User: A tyrosine on a strand of the target, a phage protein from Eubacteriales, pairs backbone to backbone with a nanobody.

Target: MSQFNFTVSYLDANGQKHDQEIYLDSQDYKRHYEQNYSTLMQNYPPDQAEKHILATKKHYIEETLAHQFGSHTALEYDVAEMIDTLDRDIKGAL

Starting nanobody: QVQLVESGGSLVQPGGSLRLSCAASGRTISDDGVGWFRQAPGKEREFVAAISGRISILNYADSAKGRFTLSRDNTKNTVYLQMNSLKPDDTAVYYCAASESGRAIRDSEEYDYWGQGTQVTVSS

The predicted pose of the binder on its target:
């Protein structure tokens, strides 16, 4: 199963807090950063390449959630947990 | 002319599985949000599951969590609903819908295109 459950919190127009369960797909996540991986590993020392890859992963998740919930909501989520969970699934498939 | 065509509905026993398909023509739905809704006789239409376009965010109704799985095959312009551990309460006409917003939306009024429905019947 490549779909994983996470909770996102936001405020509605009345200032009321809502928690919403969503699912992210590890294969879609992998697809979005994969094309630049070889280039980064060739052009940077390993530690720097990993930092750029992590930033790409964060940007992917944050842009996706911002689009889904709109830029005007006060989103709260654990992006590190999302990355850890999705990366663990991808690495396990190797 | 945009068309969404559901298929895969049938009669199954409790505990059985079905895979519903929503095939689109006249429009590429890879960037659309796609939702599944269902309506049983005498009941209001209810949300089942939705998948966002491009990057998959998925929303599931409580009744579907753990039993139903949405997926998308953009090479076939099709979205699938895999339904496992079916119960008599899952008996309904299932509709797919697409939203140009690209969001995985629970509110049926936010969808731009609708299919005709496919009947799922779960009985012993």
């Amino acid at each position: 199963m490549s779909q994983f459950n996470f909770t996102v919190s936001y405020l509605d127009a009345n200032g009321q807090k809502h928690d919403q369960e969503i699912y992210l797909d590890s294969q879609d996540y992998k697809r979005h950063y994969e094309q630049n991986y070889s280039t980064l590993m060739q052009n940077y020392p390993p530690d720097q390449a990993e930092k750029h890859i992590l930033a790409t992963k964060k940007h992917y998740i944050e842009e996706t959630l911002a689009h889904q919930f709109g830029s005007h909501t006060a989103l709260e989520y654990d992006v590190a947990e999302m990355i850890d969970t999705l990366d663990r699934d991808i690495k396990g498939a190797l | 002319q945009v068309q969404l065509v559901e298929s895969g509905g049938s009669l199954v026993q409790p505990g059985g599985s079905l895979r519903l398909s929503c095939a689109a023509s006249g429009r590429t739905i890879s960037d659309d949000g796609v939702g599944w809704f269902r309506q049983a006789p005498g009941k209001e239409r209810e949300f089942v599951a939705a998948i966002s376009g491009r990057i998959s965010i998925l929303n599931y109704a409580d009744s579907a969590k753990g039993r139903f799985t949405l997926s998308r095959d953009n090479t076939k312009n099709t979205v699938y609903l895999q339904m496992n551990s079916l119960k008599p309460d899952d008996t309904a006409v299932y509709y797919c819908a697409a939203s140009e917003s690209g969001r995985a939306i629970r509110d049926s009024e936010e969808y731009d295109y609708w299919g005709q429905g496919t009947q799922v019947t779960v009985s012993s």

What surrounds that tyrosine?

Advisor: The structures here are generated by a model and the binding effects predicted from them, so nothing is measured. The binder's CDR2 spans the strand carrying that tyrosine, Y23, and neighbouring helices, while CDR3 meets target H67 and Q68. Numbering is sequential, not an antibody scheme.

User: Binder R103 hydrogen-bonds to target H67's backbone and rests on Q68, which binder A104's backbone also bonds to. Assume R103H/A104Q is introduced. Is binding predicted to drop?

Advisor: Yes, steeply. No reliable binding mode emerges. Losing the arginine's reach may matter, but neither substitution is isolated.

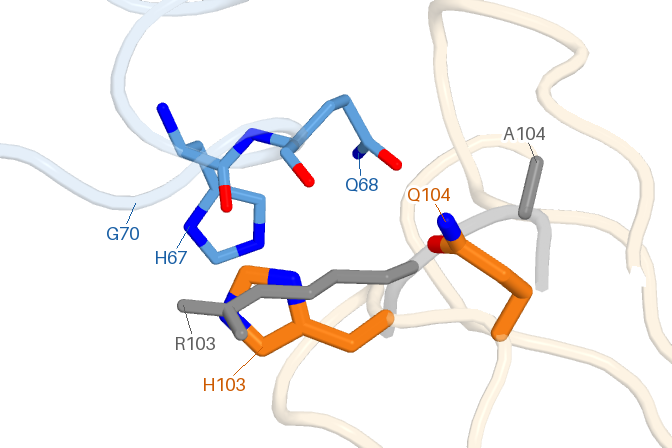
R103H/A104Q near target H67 and Q68, with old side chains gray, new ones orange and target residues blue. Throughout, dashed lines are the polar contacts of just the one model drawn; only those that persist from model to model count as bonds in the text.

User: In CDR2, I55 touches target H32 and Y60, and I57 touches I22, T64, L65 and Q68. Is the nanobody a worse binder after I55L/I57V?

Advisor: No, it is predicted to bind better and becomes the current lead. L55 meets target D28, Y29, I61 and T64, while V57 keeps I22 and Q68. The reshaped hydrophobic pair may fit the helices better.

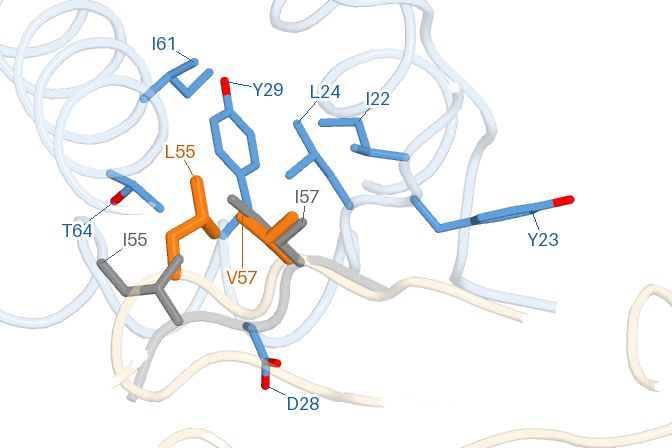
I55L/I57V among target I22, D28, Y29, I61 and T64.

User: Next to V57, binder L58 lies against target Q3 and Y23 and makes the backbone pairing. Does V57Y/L58M leave binding intact?

Advisor: No, predicted binding is badly impaired, with no dependable placement. Tyrosine may be too bulky beside target I22, though methionine could contribute.

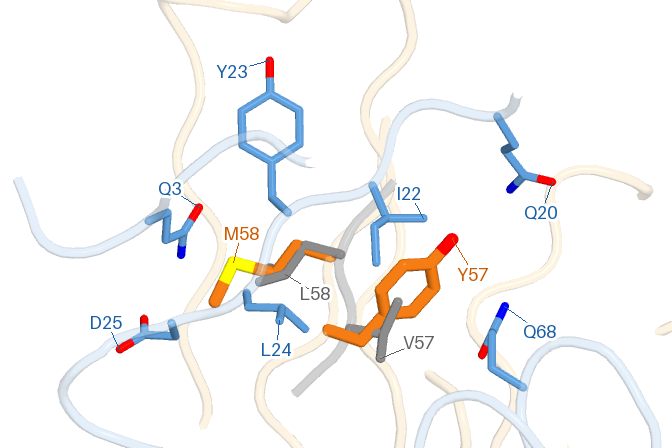
V57Y/L58M laid onto the earlier pose, by target I22, Y23 and Q68.

User: Binder S56 hydrogen-bonds to target D28, and L58 covers target Y23. Does S56G/L58H strengthen or weaken the complex?

Advisor: It greatly weakens the modelled complex, leaving its geometry uncertain. Glycine removes the bonding hydroxyl and may loosen the loop; histidine's share is unknown.

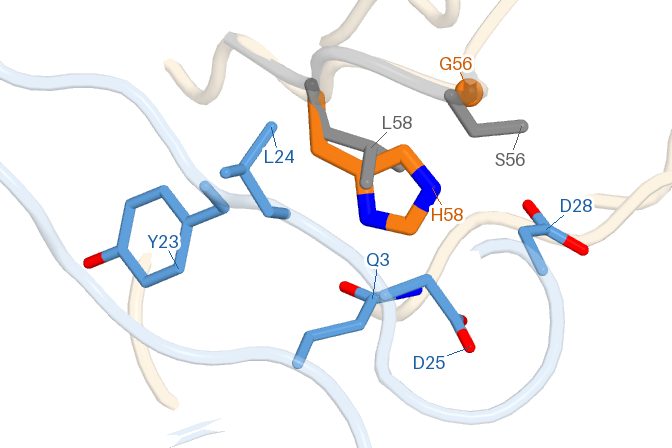
S56G/L58H laid onto the earlier pose, by target Y23 and D28.

User: Binder L58 sits on target Q3 and Y23, while N59 only grazes Q20, E21, I22 and Q68. In deciding what to keep, should we expect L58I/N59I to bind worse?

Advisor: No, it is expected to bind better, and both substitutions carry forward. I58 preserves leucine's contacts, and I59 settles against target Q20, plausibly burying more surface along the strand.

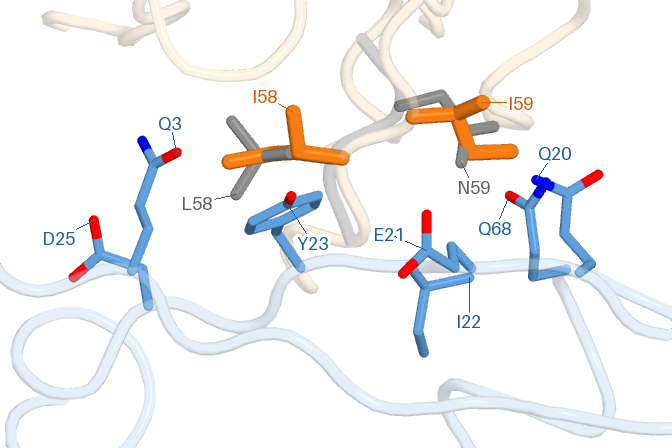
L58I/N59I beside target Q3, Q20 and Y23.

User: Binder L55 now contacts target Y60 and T64, and R103 still holds H67 and Q68. Claim: L55W/R103S beats the current lead. Agree or disagree?

Advisor: Disagree; predicted binding is far worse. The nanobody docks differently: W55 meets target E62, E63, A66 and H67, its backbone bonding to S71, while S103 touches K58 and bonds to E62. Added bulk, the lost arginine or both may undo the original fit.

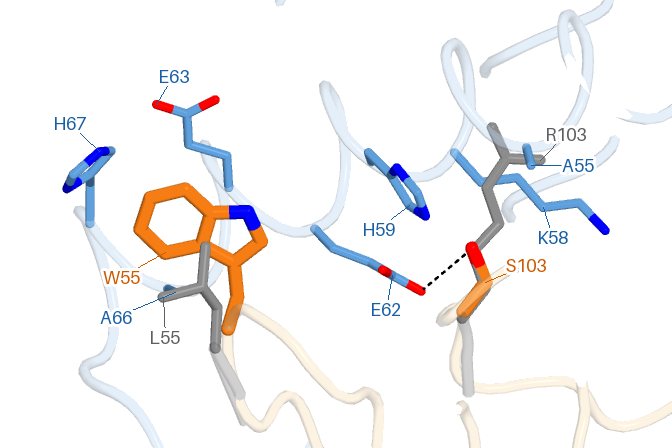
L55W/R103S near target K58, E62 and H67, with the old binder laid onto the new pose.

User: Binder I59 leans on target Q20, which CDR3's R106 just brushes. With I59N/R106L, is binding predicted to drop?

Advisor: Yes, sharply. N59 hydrogen-bonds to Q20, and L106 finds no consistent partner. A polar bond may be a poor trade for isoleucine's packing, though the leucine could also cost something.

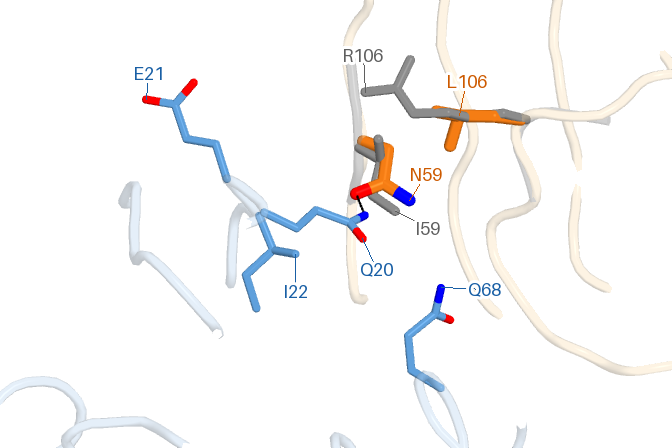
I59N/R106L near target Q20 and I22.

User: Binder V57 touches target I22 and Q68, and I58 touches Q3 and Y23. Is V57I/I58R a worse binder than the current lead?

Advisor: No, it is predicted to bind about the same and is not adopted. I57 adds target L24, R58 adds a salt bridge to D28, and binder R54 and L55 gain contacts too. The cost of stripping water from the charges may offset these gains.

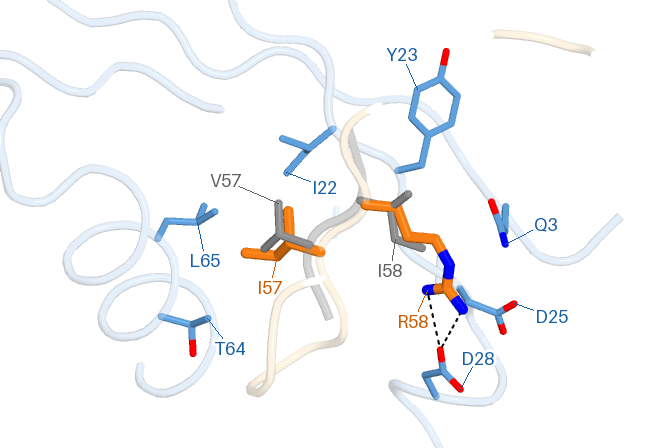
V57I/I58R beside target I22, Y23 and D28.

User: Binder S56 bonds to target D28, and I58 pairs with Y23. Does S56P/I58D leave binding intact?

Advisor: No, computed binding suffers heavily, and no trustworthy arrangement appears. Proline may distort the loop, and aspartate may be repelled by target D25 and D28.

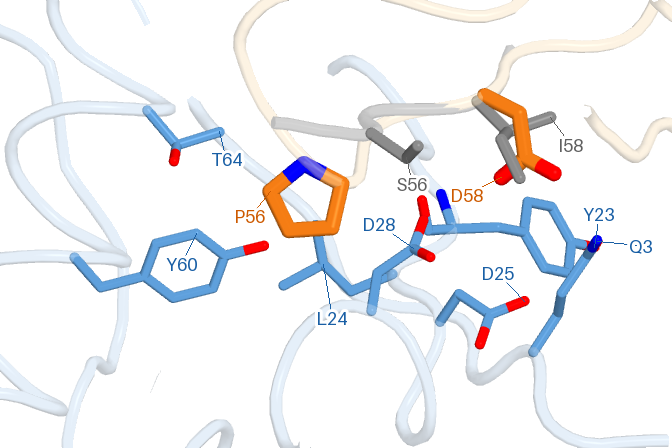
S56P/I58D laid onto the earlier pose, by target Y23, D25 and D28.

User: Binder L55 rests on target Y60 and T64, and I58 on Q3 and Y23. Does L55A/I58L strengthen or weaken the complex?

Advisor: It is predicted to weaken it severely, with no clear docking position. Earlier leads tolerate L58, so the likelier cause is alanine being too short to reach the helix.

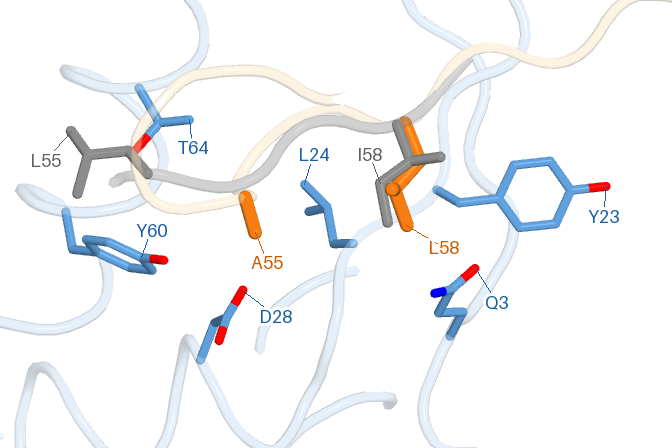
L55A/I58L laid onto the earlier pose, by target Y23, Y60 and T64.

User: L55T/V57Y replaces that same leucine and the valine touching target I22 and Q68. As a candidate to keep, should it bind worse than the current lead?

Advisor: Yes, it is expected to bind far worse, and its placement is unresolved. Both Y57 variants fare badly, suggesting crowding, although threonine also offers less hydrophobic surface.

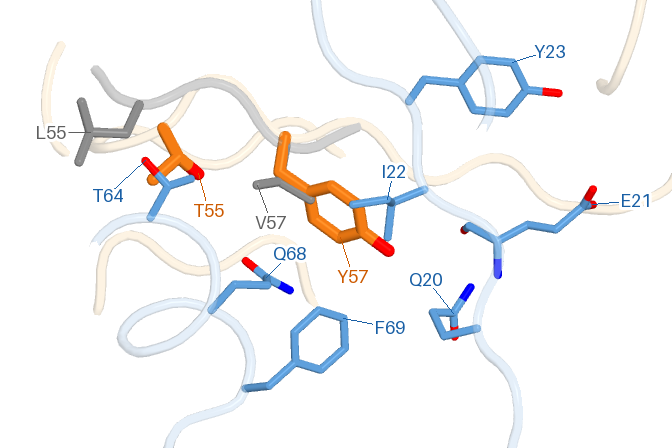
L55T/V57Y laid onto the earlier pose, by target I22, T64 and Q68.

User: L55F/I58R alters the binder's contacts with target Y60 and T64, and with Q3 and Y23. Claim: it binds better. Agree or disagree?

Advisor: Disagree; it is predicted to bind worse. F55 extends to target E63 and H67, and binder S101 loses its bond to H67. R58 forms salt bridges with target D25 and D28, keeping Y23's backbone pairing but not its packing. Since R58 is tolerated alongside I57, the bulky ring is the likelier problem.

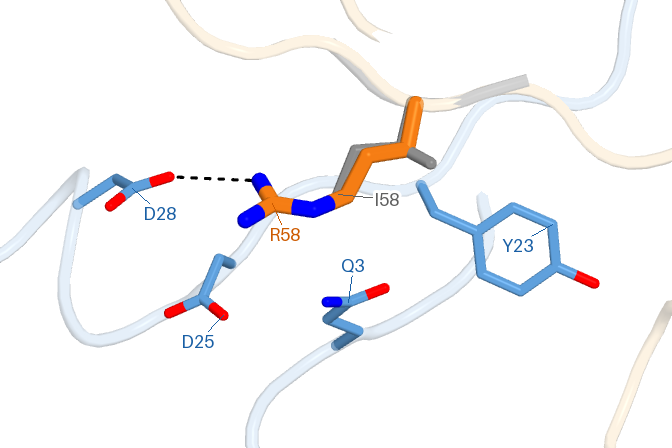
I58R among target Q3, Y23, D25 and D28.

User: Binder A104's backbone bonds to target Q68, and R106 skims Q20. Assuming A104R/R106W, is binding predicted to drop?

Advisor: Yes, it is predicted to drop. R104 keeps the bond, W106 lies on target Q68 and F69, and CDR2 gains packing. However, binder R103 releases H67 and Q68, which may outweigh those additions.

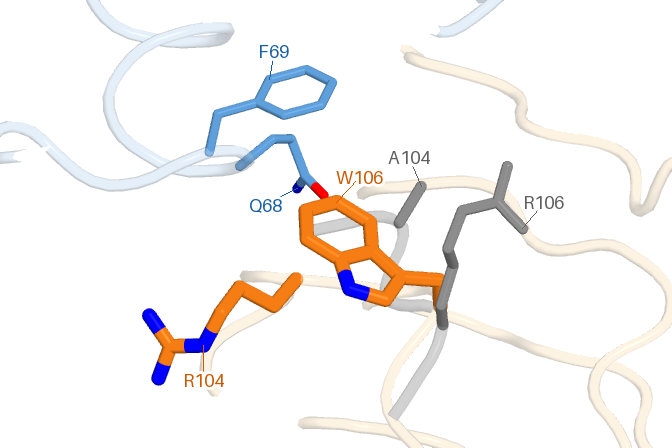
A104R/R106W near target Q68 and F69, with the old binder laid onto the new pose.

User: Binder S56 bonds to target D28, and I58 lies against Q3 and Y23. Is the nanobody a worse binder after S56M/I58T?

Advisor: Yes, much worse in the prediction. M56 touches D28 without bonding, and T58 retains only the backbone pairing. Those losses probably exceed the value of a new backbone bond from binder L55 to target Y60.

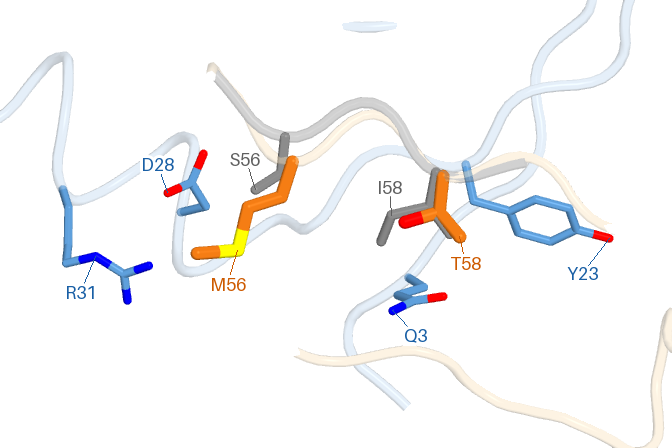
S56M/I58T beside target Q3, Y23 and D28.

User: CDR2's S52 hardly reaches target Q68, and binder R106 hardly reaches Q20. Does S52T/R106Q leave binding intact?

Advisor: Yes, and predicted binding improves, making this the current lead. Both new residues stay peripheral, but binder S56 now presses against target D28, and V57 trades Q68 for L24 and T64. CDR2 may seat better indirectly; the substituted residues' own contacts don't explain the gain.

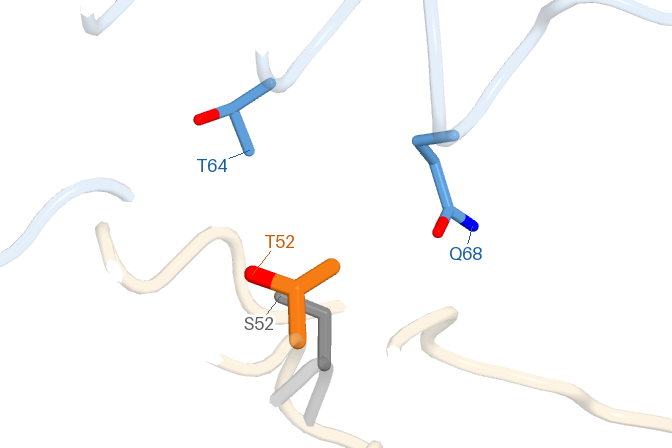
S52T near target T64 and Q68.

User: CDR2's R54 grazes target D28, H32 and E63, and binder A104 bonds to Q68. Does R54N/A104N strengthen or weaken the complex?

Advisor: It weakens the modelled complex. N54 meets target Y60 and N104 keeps the backbone bond. Despite other CDR2 gains, binder L55 loses target H32, V57 loses T64, and R103 loses its H67 bond. A larger residue at 104 may disturb the adjacent arginine.

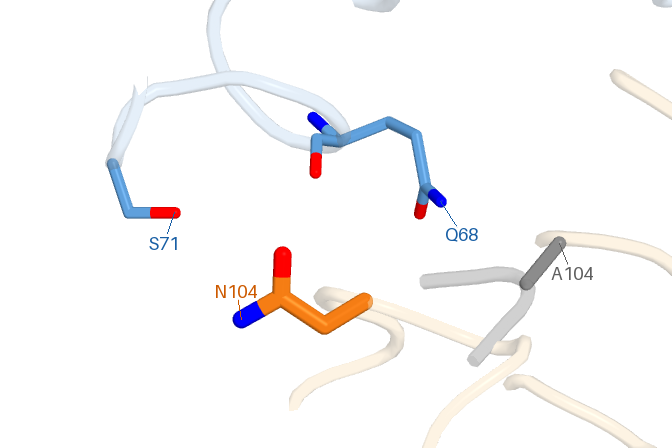
A104N near target Q68 and S71, with the old binder laid onto the new pose.

User: R54N/S56D changes that peripheral R54 and the serine bonded to target D28. Before we decide on keeping it, should it bind worse?

Advisor: No, it is expected to bind about equally, so the current lead stays. N54 hydrogen-bonds to target H32, while D56 keeps packing and a backbone bond with D28. The new bond may offset repulsion between the aspartates.

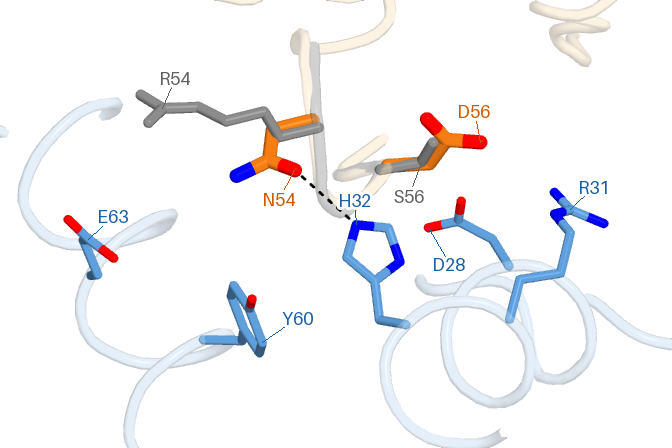
R54N/S56D beside target D28 and H32.

User: Binder R54 remains at the fringe, while L55 now nestles among target Y29, H32, Y60, I61 and T64. Claim: R54K/L55M binds better. Agree or disagree?

Advisor: Disagree; predicted binding is about equal, and neither substitution is kept. K54 brushes target D28 and H32, and M55 retains Y60, I61 and T64. Flexible, hydrophobic methionine seems an adequate substitute for leucine.

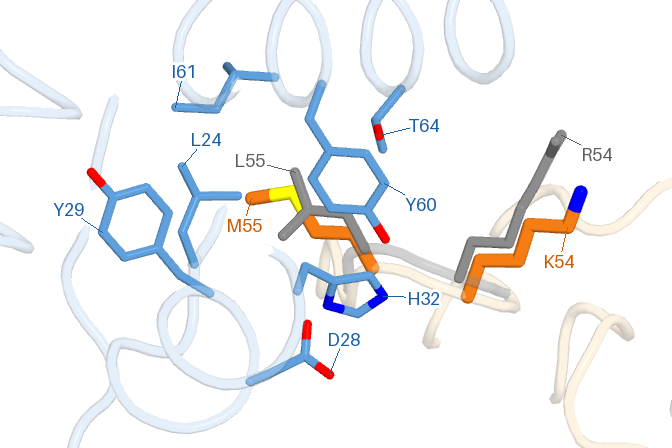
R54K/L55M among target H32, Y60, I61 and T64.

User: Binder I58 and A104 bond through their backbones to target Y23 and Q68, respectively. Assume I58V/A104Q is introduced. Is binding predicted to drop?

Advisor: Yes, by a large margin. Both bonds persist, and Q104 adds bonds to target S71 and Q68's backbone. Yet binder L55 loses target H32, V57 loses L65, and R103 loses Q68. Lost packing may outweigh the gains, with either substitution responsible.

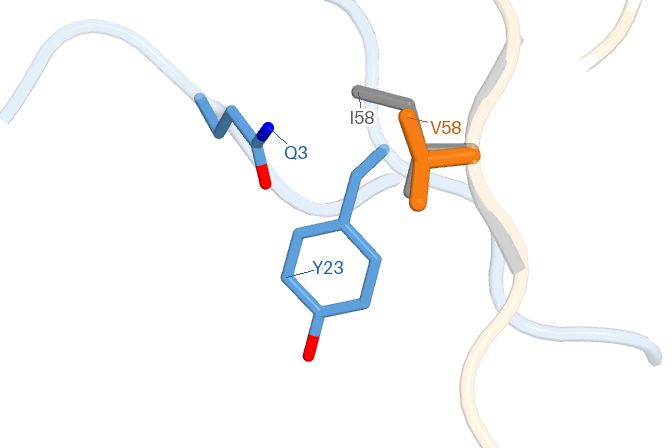
I58V beside target Q3 and Y23.

User: Which design comes out best overall?

Advisor: The S52T/I55L/I57V/L58I/N59I/R106Q variant has a confidently modelled interface and is predicted to bind far better than the start.

Its sequence: QVQLVESGGSLVQPGGSLRLSCAASGRTISDDGVGWFRQAPGKEREFVAAITGRLSVIIYADSAKGRFTLSRDNTKNTVYLQMNSLKPDDTAVYYCAASESGRAIQDSEEYDYWGQGTQVTVSS

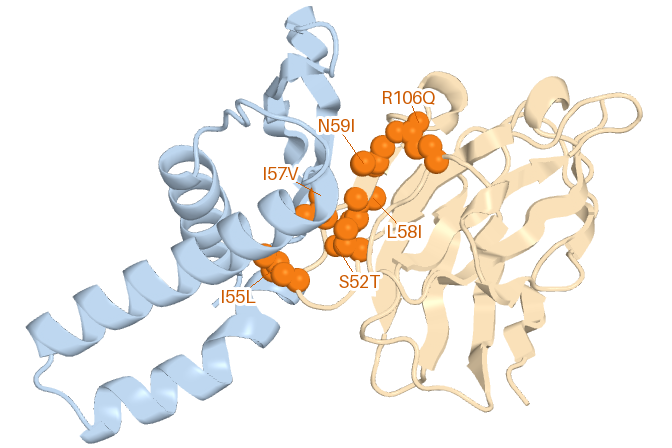
The whole final complex, with the target pale blue, the binder pale orange and side chains that differ from the start as orange spheres.

User: What does this target want from a binder?

Advisor: Because substitutions come in pairs, individual preferences are inferences. The predictions favor moderately sized hydrophobic side chains in CDR2: leucine or methionine at 55 against the helices, valine or isoleucine at 57 by target I22, and isoleucine at 59 on Q20. Binder position 58 pairs with target Y23 and suits isoleucine, with arginine tolerated alongside I57. Serine at 56 suits target D28, though aspartate is tolerated with N54. At the binder's rim, T52 and Q106 help as a pair.

They also favor keeping binder S101, R103 and a small A104 against target H67 and Q68. The unvaried framework contributes too: binder Y60 meets target Q3 and Y23, K65 forms a salt bridge with E21, and L70's backbone bonds to Q3.

Disfavored variants carry aromatic or small residues at 55, glycine, proline or methionine at 56, tyrosine at 57, histidine, aspartate or threonine at 58, replacements of R103, or larger residues at 104. Extra polar bonds bring little predicted benefit when existing packing is lost.